# Reshaping a minibinder against a Gordonia LuxR-type protein

The starting design was a 70-residue minibinder that laid two helices against its target, an HTH luxR-type domain-containing protein from Gordonia. Every structure here was predicted, and every effect on binding was judged from those models without any measurement.

The target: MAAVVAEGDIFDAALAALIESAGYDATVVEPAQLTGLRNAAAILVRSAAMLGFVRRVPALRSVKIIFVGNGVAGFEHIRVSPRAPGAEEALHRALATAAGPPTPQSAPELANRVRLTERELEILRTYTLGATLRQTSRVHEIAESTVREHYRRVARRYEEAGRPIGNKAQLLVEFITDGWVRP

The starting binder: SKELRRIYRDHMAEVSRRMSAIITRYAEGGLNKAELLKEIAELHKEPDAWDEPYMKVKAIVEKRERLHNQ

This is the structural model for those sequences.
């Protein structure tokens, strides 16, 4: 897994999408969540402030850092220049250096994933795995209307990606396809 | 209400085991995507498998309330 440290702009998701197109699992991580981060093979930062913040987390000292930008002196990291010719290939080489070769399950499938928030996944896993609307609402301590709203929003996201959702059974099939639900 | 929660918990564990078995068969190549969808949809349609114990307890409570109000 490759973790993108959030800057709070549209390039957080864009960088995550580029990483996934190269065949790596990517997630966007808020700086406050870095102390709990586990299983990251690489951490991507776009600013000196975020580089400094990552380096202050003891559990992440051995994790490879990819700096997308000009980089900074005095820190060990792999630099990727986003405006240089071949920047996308440089990103792929940086990922291979930091995380090893991509998984066989493979760049096109990861690039086509519909991204959900952790909260959406928690709720809709319960719902699609067999719980009723009422049971799901009780497990997560939310209104039934809130569960329906999450379902409708996520189904719309799949539809906008060309993957129409006719019912919750189809949504579970798409979750399995995207790796959100595994055996 | 403790008994009702236990009935829900036992039912949800059973549904989870059956769903996990379906997904495992798919991952092992024993189902195609159309068969996977069909198996999931059939499991989603089994409200009687989890609702029946709940409805039995609810009926007992409602009967007690009617007798109390007489």
């Amino acid at each position: 897994m490759a973790a993108v440290v959030a800057e709070g702009d549209i390039f957080d998701a864009a960088l995550a999408a580029l990483i996934e197109s190269a065949g790596y699992d990517a997630t966007v991580v808020e700086p406050a969540q870095l102390t709990g981060l586990r299983n990251a093979a690489a951490i991507l930062v776009r600013s000196a402030a975020m580089l400094g913040f990552v380096r202050r987390v003891p559990a992440l000292r051995s994790v490879k850092i990819i700096f997308v930008g000009n980089g900074v002196a005095g820190f060990e990291h792999i630099r990727v220049s986003p405006r240089a010719p071949g920047a996308e290939e440089a990103l792929h080489r940086a990922l291979a250096t930091a995380a090893g070769p991509p998984t066989p399950q493979s760049a096109p499938e990861l690039a086509n994933r519909v991204r959900l928030t952790e909260r959406e996944l928690e709720i809709l896993r319960t719902y699609t795995l067999g719980a009723t609307l009422r049971q799901t609402s009780r497990v997560h301590e939310i209104a039934e209307s809130t569960v329906r709203e999450h379902y409708r929003r996520v189904a719309r996201r799949y539809e906008e990606a060309g993957r129409p959702i006719g019912n919750k059974a189809q949504l579970l099939v798409e979750f399995i396809t995207d790796g959100w639900v595994r055996p | 209400s403790k008994e009702l929660r236990r009935i829900y918990r036992d039912h949800m564990a059973e549904v989870s085991r059956r769903m996990s078995a379906i997904i495992t068969r798919y991952a092992e190549g024993g189902l195609n995507k159309a068969e996977l969808l069909k198996e999931i949809a059939e499991l989603h349609k089994e409200p009687d498998a989890w609702d029946e114990p709940y409805m039995k307890v609810k009926a007992i409570v409602e009967k007690r309330e009617r007798l109390h109000n007489q």

Along the binder's first helix, Y8, M12 and V15 lay against the target's G130, A131 and Q135, while M19, I23 and Y26 covered a hydrophobic patch made of target L129, L172, I176 and P183. From the second helix, K33, L36, L37 and I40 lined the target helix around A169 and V173, and H44 hydrogen-bonded to the backbone of target T128. All mutations were in the binder, and each round was built on and compared with the best design so far.

## Round 1: V15T+P53K

V15 rested on target G130, while P53 had no steady contact. The pair was predicted to enhance affinity and was carried forward.

T15 kept the G130 contact, K53 stayed clear of the target, and binder Y8 gained a hydrogen bond to target R138. Removing a proline may have steadied the second helix, though neither mutation was tested alone.

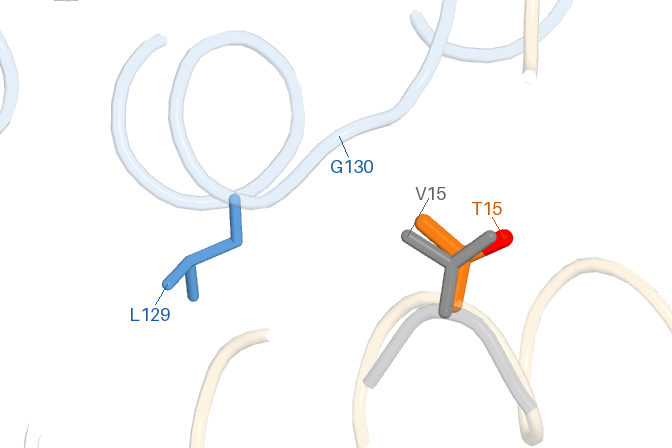
V15T beside target L129 and G130, with the old side chain gray, the new one orange and target residues blue. Dashes in these pictures mark polar contacts in a single prediction; the text counts only contacts that most of the models share.

## Round 2: P47R+D51I

P47 sat against target G130, and D51 touched target T132 and formed a salt bridge with R134. The computed verdict was a severely impaired binder, so the pair was dropped.

The variant could not be placed reliably on the target. Isoleucine cannot form a salt bridge, and arginine may have been too bulky near G130, but both explanations remained guesses.

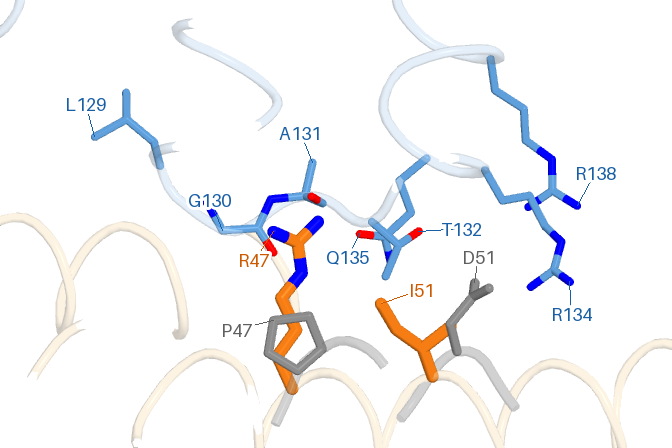
P47R+D51I laid onto the earlier pose, near target G130, T132 and R134.

## Round 3: K33R

K33 lay against target V173. When arginine was evaluated there, the predicted effect was neutral, and lysine stayed.

R33 held that contact and added a salt bridge to target E174 and a hydrogen bond to T177. Such bonds compete with water, which may explain why they bought nothing.

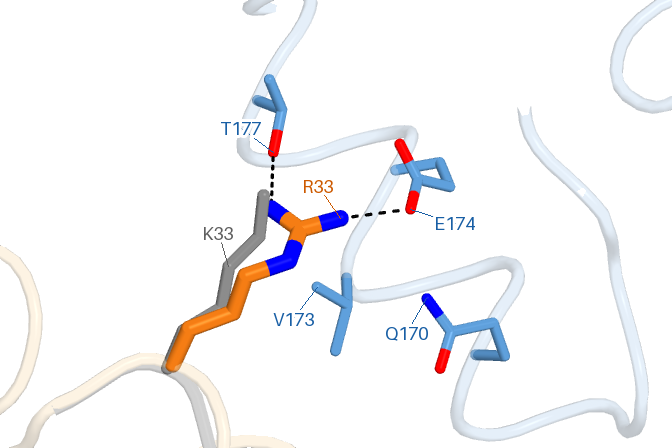
K33R with target V173, E174 and T177, the old binder laid onto the new pose.

## Round 4: Y8W+M55E

Y8 touched target Q135 and hydrogen-bonded to R138, while M55 leaned on target R134. The way I read the prediction, this was a gain for binding, and it became the best design so far.

W8 spread across target Q135, R138 and V139. E55 kept the R134 contact and formed a salt bridge with R138. A broader ring and an acid facing arginines were both plausible contributors, but their effects were not separated.

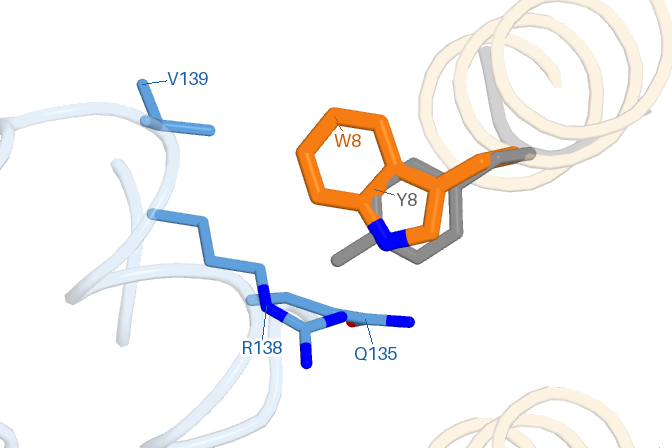
Y8W against target Q135, R138 and V139.

## Round 5: E55D+K58R

E55 bridged to target R138 and touched R134, while K58 sat near the like charge of R138. This variant was predicted to lower affinity and was set aside.

The shorter D55 paired with R134 instead, and R58 brought its positive charge close to that same arginine. Binder W8 lost target V139, and P47 lost G130. Repulsion and looser packing may both have counted.

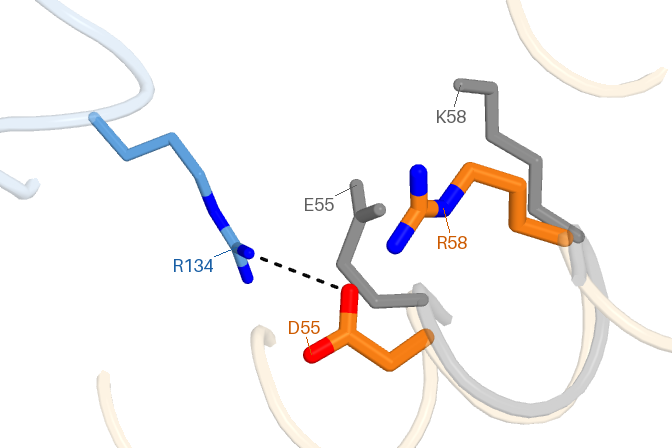
E55D+K58R near target R134, the old binder laid onto the new pose.

## Round 6: P47A

P47 nestled against target G130. The modelled verdict on alanine was an improved binder, and it was kept.

A47 only grazed target G130 and T132, but binder D51 gained a hydrogen bond to T132. Because this mutation came alone, it earned the credit. My inference was that a small, helix-friendly residue let the second helix settle better.

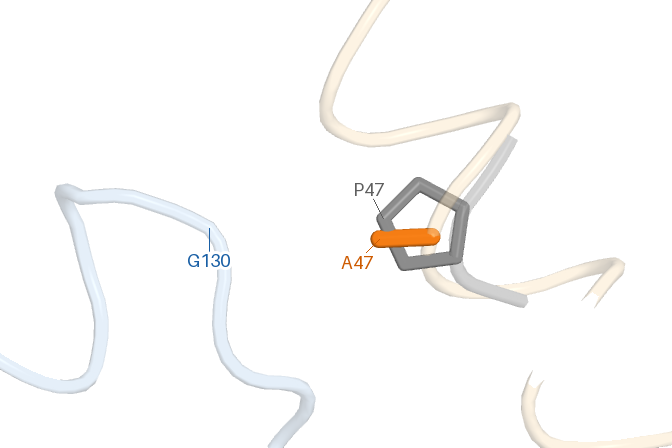
P47A beside target G130, the old binder laid onto the new pose.

## Round 7: I23V+D51T+E55R

I23 covered target I176 and P183. D51 hydrogen-bonded to target T132 and Q135 and bridged to R134, while E55 touched R134 and bridged to R138. The computed call was strongly unfavorable, and none was kept.

V23 retained its partners, but T51 merely touched T132 and R55 held nothing steadily. Stripping both acids from beside the target's arginines, and adding a positive charge, seemed the likeliest cause.

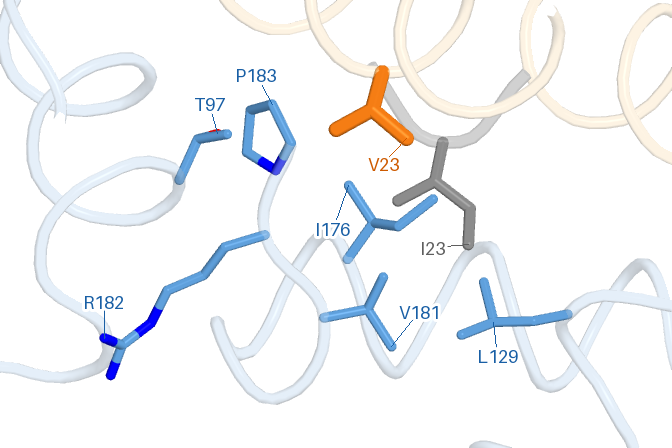
I23V among target L129, I176 and P183.

## Round 8: K33R

K33, still resting on target V173, was changed again, now in a binder carrying W8, A47 and E55. As I read the model, this was a non-event for binding, and lysine remained.

R33 again reached target E174 and T177. Either long, basic side chain apparently served here.

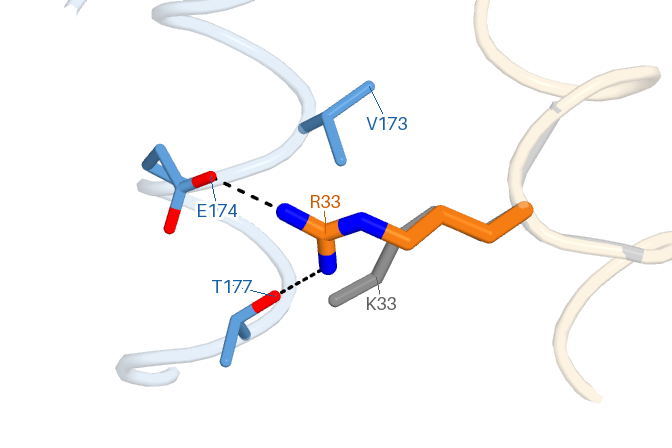
K33R beside target V173, E174 and T177.

## Round 9: N32S+D51E+E55M

N32, in the binder's loop, had no steady partner. D51 engaged target T132, R134 and Q135, and E55 engaged R134 and R138. The trio was predicted to preserve affinity and was not adopted.

S32 stayed free, E51 kept a hydrogen bond to T132, and both E51 and M55 lay against R134. The salt bridges vanished, but so did the close approach of binder K58 to target R138. Packing and reduced repulsion may have compensated.

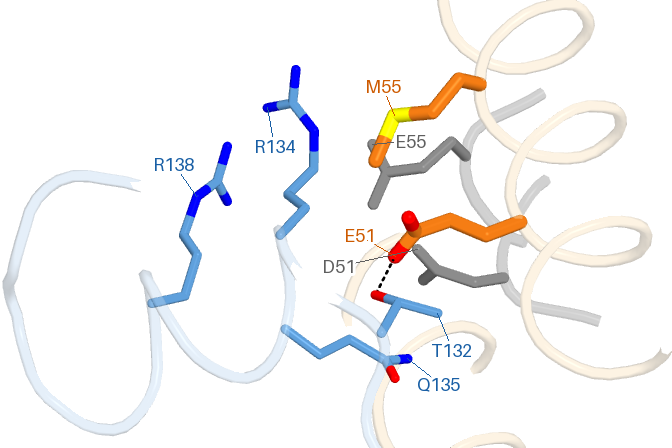
D51E+E55M with target T132, R134, Q135 and R138.

## Round 10: W8L+E28L+L37R

W8 touched target Q135 and V139, E28 had no steady contact, and binder L37 lay on target A169, Q170 and V173. The predicted verdict was a better binder, and all three went forward.

L8 kept only Q135. L28 reached a new patch, touching the target's V29 and L37 and making a backbone-to-backbone hydrogen bond with target R38. Binder R37 kept the old leucine's contacts and added a hydrogen bond to Q170. Arginine's long stem and polar tip plausibly suited that mixed surface, though no mutation could be singled out.

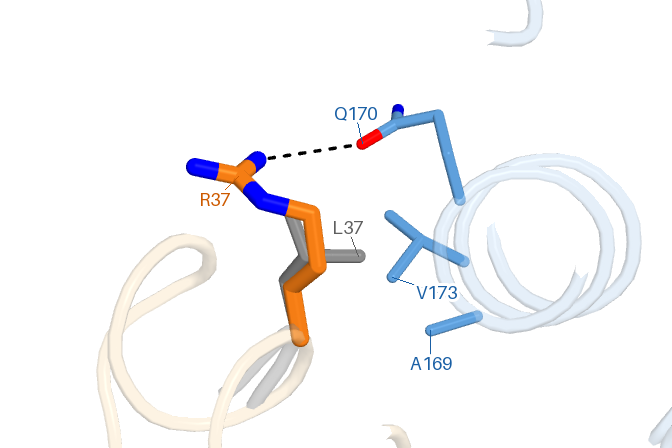
L37R against target A169, Q170 and V173, the old binder laid onto the new pose.

## Round 11: I23L+A27Q

I23 contacted target I176 and P183, and A27 also touched P183. On evaluation, the predicted call was sharply unfavorable, and the pair was discarded.

L23 lost I176. Q27 kept P183, touched target T27 and made a backbone hydrogen bond with target N39. I suspected that these additions could not offset a poorer fit on the hydrophobic patch.

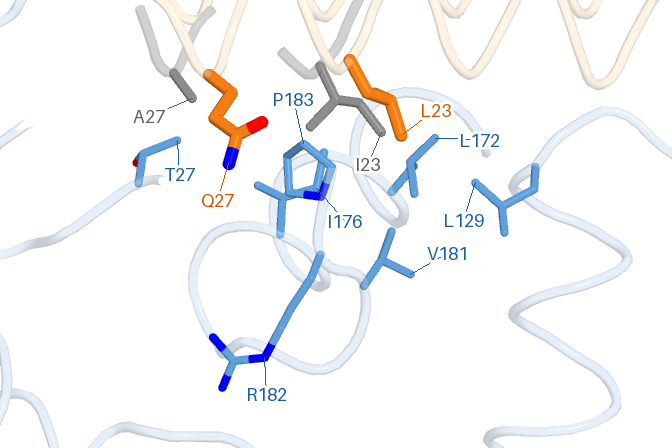
I23L+A27Q near target T27, I176 and P183.

## Round 12: E55M

E55 lay on target R134 and paired with R138. To my eye, the prediction showed no real change in binding, so glutamate stayed.

M55 kept R134 and gave up the salt bridge, while binder K58 no longer sat near R138. The bridge therefore looked dispensable, which cautioned against crediting it for round 4.

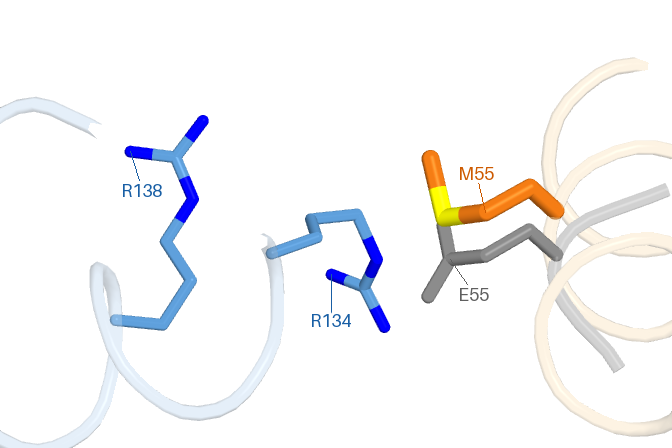
E55M beside target R134 and R138.

## Round 13: A27I+E55P

A27 touched target P183, and E55 engaged target R134 and R138. The variant was modelled as affinity-lowering and was left behind.

The binder shifted, with I27 touching target P31 and P183 and P55 losing steady contact. Proline may have distorted the helix, or the larger residue at 27 may have nudged the binder aside.

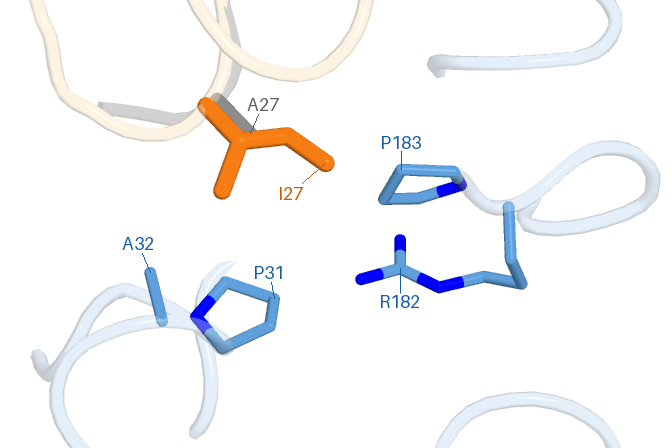
A27I near target P31 and P183, the old binder laid onto the new pose.

## Round 14: Y26K

Y26 rested on target I176. The computed verdict was an equivalent binder, and tyrosine was retained.

K26 found no steady partner, but the backbones of binder A27 and G29 gained hydrogen bonds to target T27 and N39, respectively. Either the ring contributed little or those bonds made up for it.

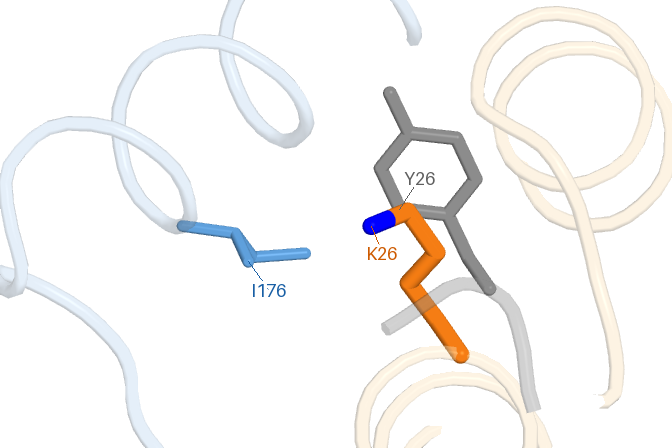
Y26K beside target I176.

## Round 15: G29T+A47S

G29, in the binder's loop, brushed target R38 and N39, and A47 brushed target G130 and T132. The predicted effect on binding was unfavorable, so neither was kept.

T29 made no steady contact, S47 hydrogen-bonded to the backbone of G130, and binder Y26 lost target I176. The loop may have needed glycine's flexibility, or the helix may have preferred alanine.

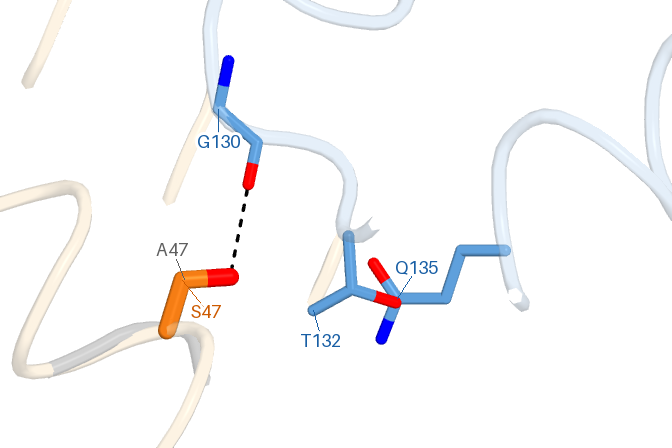
A47S near target G130, T132 and Q135.

## Round 16: A27L+H44Q

A27 touched target P183, while H44 hydrogen-bonded to the backbone of target T128 and lay against T128, K168 and A169. The way I saw the model, this was a large loss for binding, and it went no further.

The binder moved, placing L27 on target A14, L18, V173 and I176, while Q44 scarcely reached K168. Binder I23, Y26 and L36 each lost a contact. A missing histidine anchor, extra bulk at 27, or both could have caused the displacement.

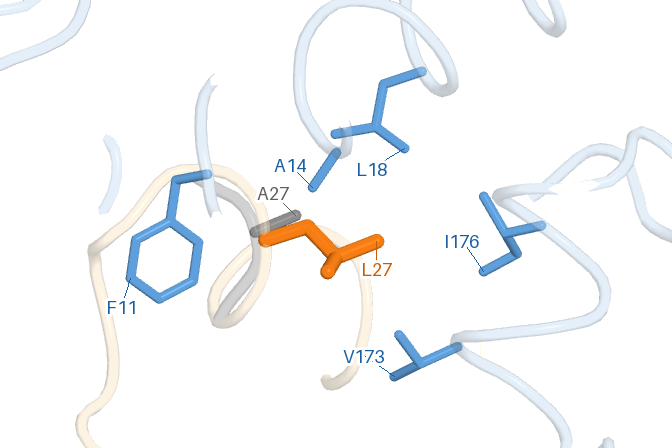
A27L among target A14, L18, V173 and I176, the old binder laid onto the new pose.

## Round 17: M12N+A47Q

M12 lay on target Q135, and A47 skimmed target G130 and T132. The pair was predicted to weaken affinity and was dropped.

The pose changed, with N12 hardly reaching Q135 and binder L8 losing it. Q47 hydrogen-bonded to the backbone of G130, but as with serine, that bond came without an overall gain. Lost packing around Q135 was a plausible cause.

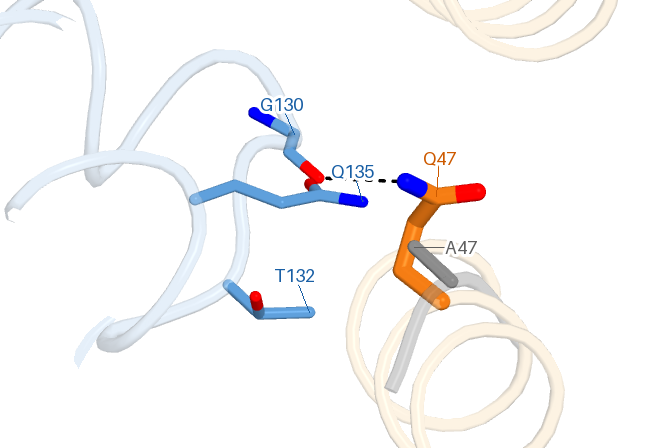
A47Q near target G130, T132 and Q135, the old binder laid onto the new pose.

## Round 18: L28W

L28 touched the target's V29 and L37 and hydrogen-bonded through its backbone to target R38. The predicted verdict was a comparable binder, and leucine stayed.

W28 held no steady contact, and binder A27 lost target P183. The contacts did not explain the tie, but it suggested that the patch reached by L28 was optional.

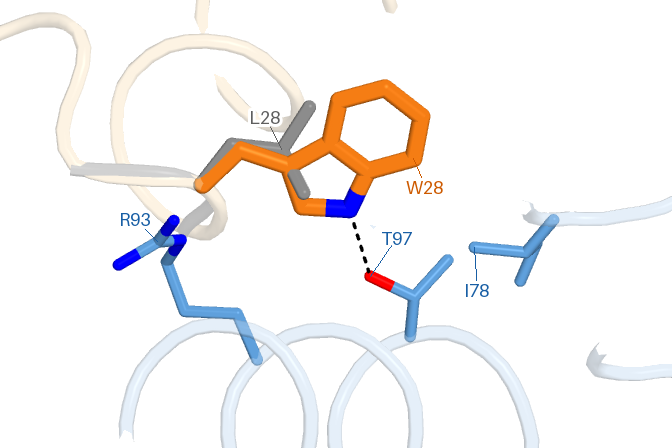
L28W with target I78, R93 and T97, the old binder laid onto the new pose.

## What this target wanted

The best design overall came from round 10 and carried Y8L+V15T+E28L+L37R+P47A+P53K+M55E. It was predicted to bind far better than the start, with a confidently modelled interface.

The final binder: SKELRRILRDHMAETSRRMSAIITRYALGGLNKAELRKEIAELHKEADAWDEKYEKVKAIVEKRERLHNQ

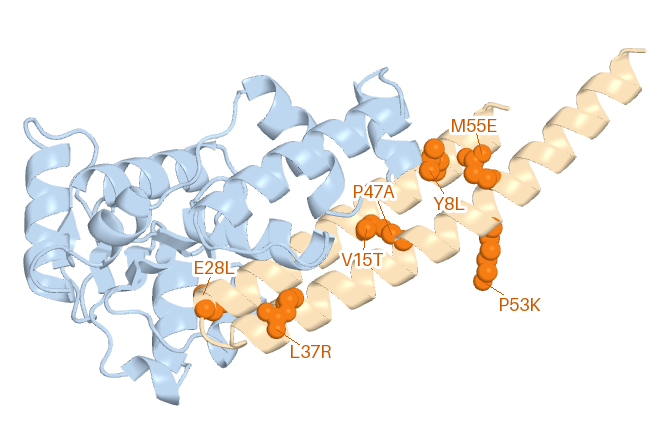
The final complex, with the target pale blue, the binder pale orange and the side chains that differ from the start as orange spheres.

The predictions favored a hydrophobic center, with binder M19, I23, L36 and I40 covering target L129, A169, L172, V173, I176 and P183. Of those binder positions, only 23 was varied, and both replacements came in combinations that fared badly. Beside this center, the favored design had histidine at 44 bonding to the target's T128 backbone, and arginine at 37 both packing and bonding to target Q170.

Near target G130, the models favored compact residues, threonine at 15 and especially alanine at 47. Nonpolar side chains at 8 and 12 covered target Q135. Facing target T132, R134 and R138, the predictions favored an acid at 51 and a long side chain, glutamate or methionine, at 55. Positions 26, 28 and 33 tolerated the replacements tried.

The changes to avoid were enlarging A27, replacing G29 or H44, shortening M12, removing the acid at 51, and putting proline or more positive charge opposite the target's arginines. Each of these came with other mutations, so the warnings remained inferences. Extra hydrogen bonds and salt bridges alone were a poor guide to predicted binding.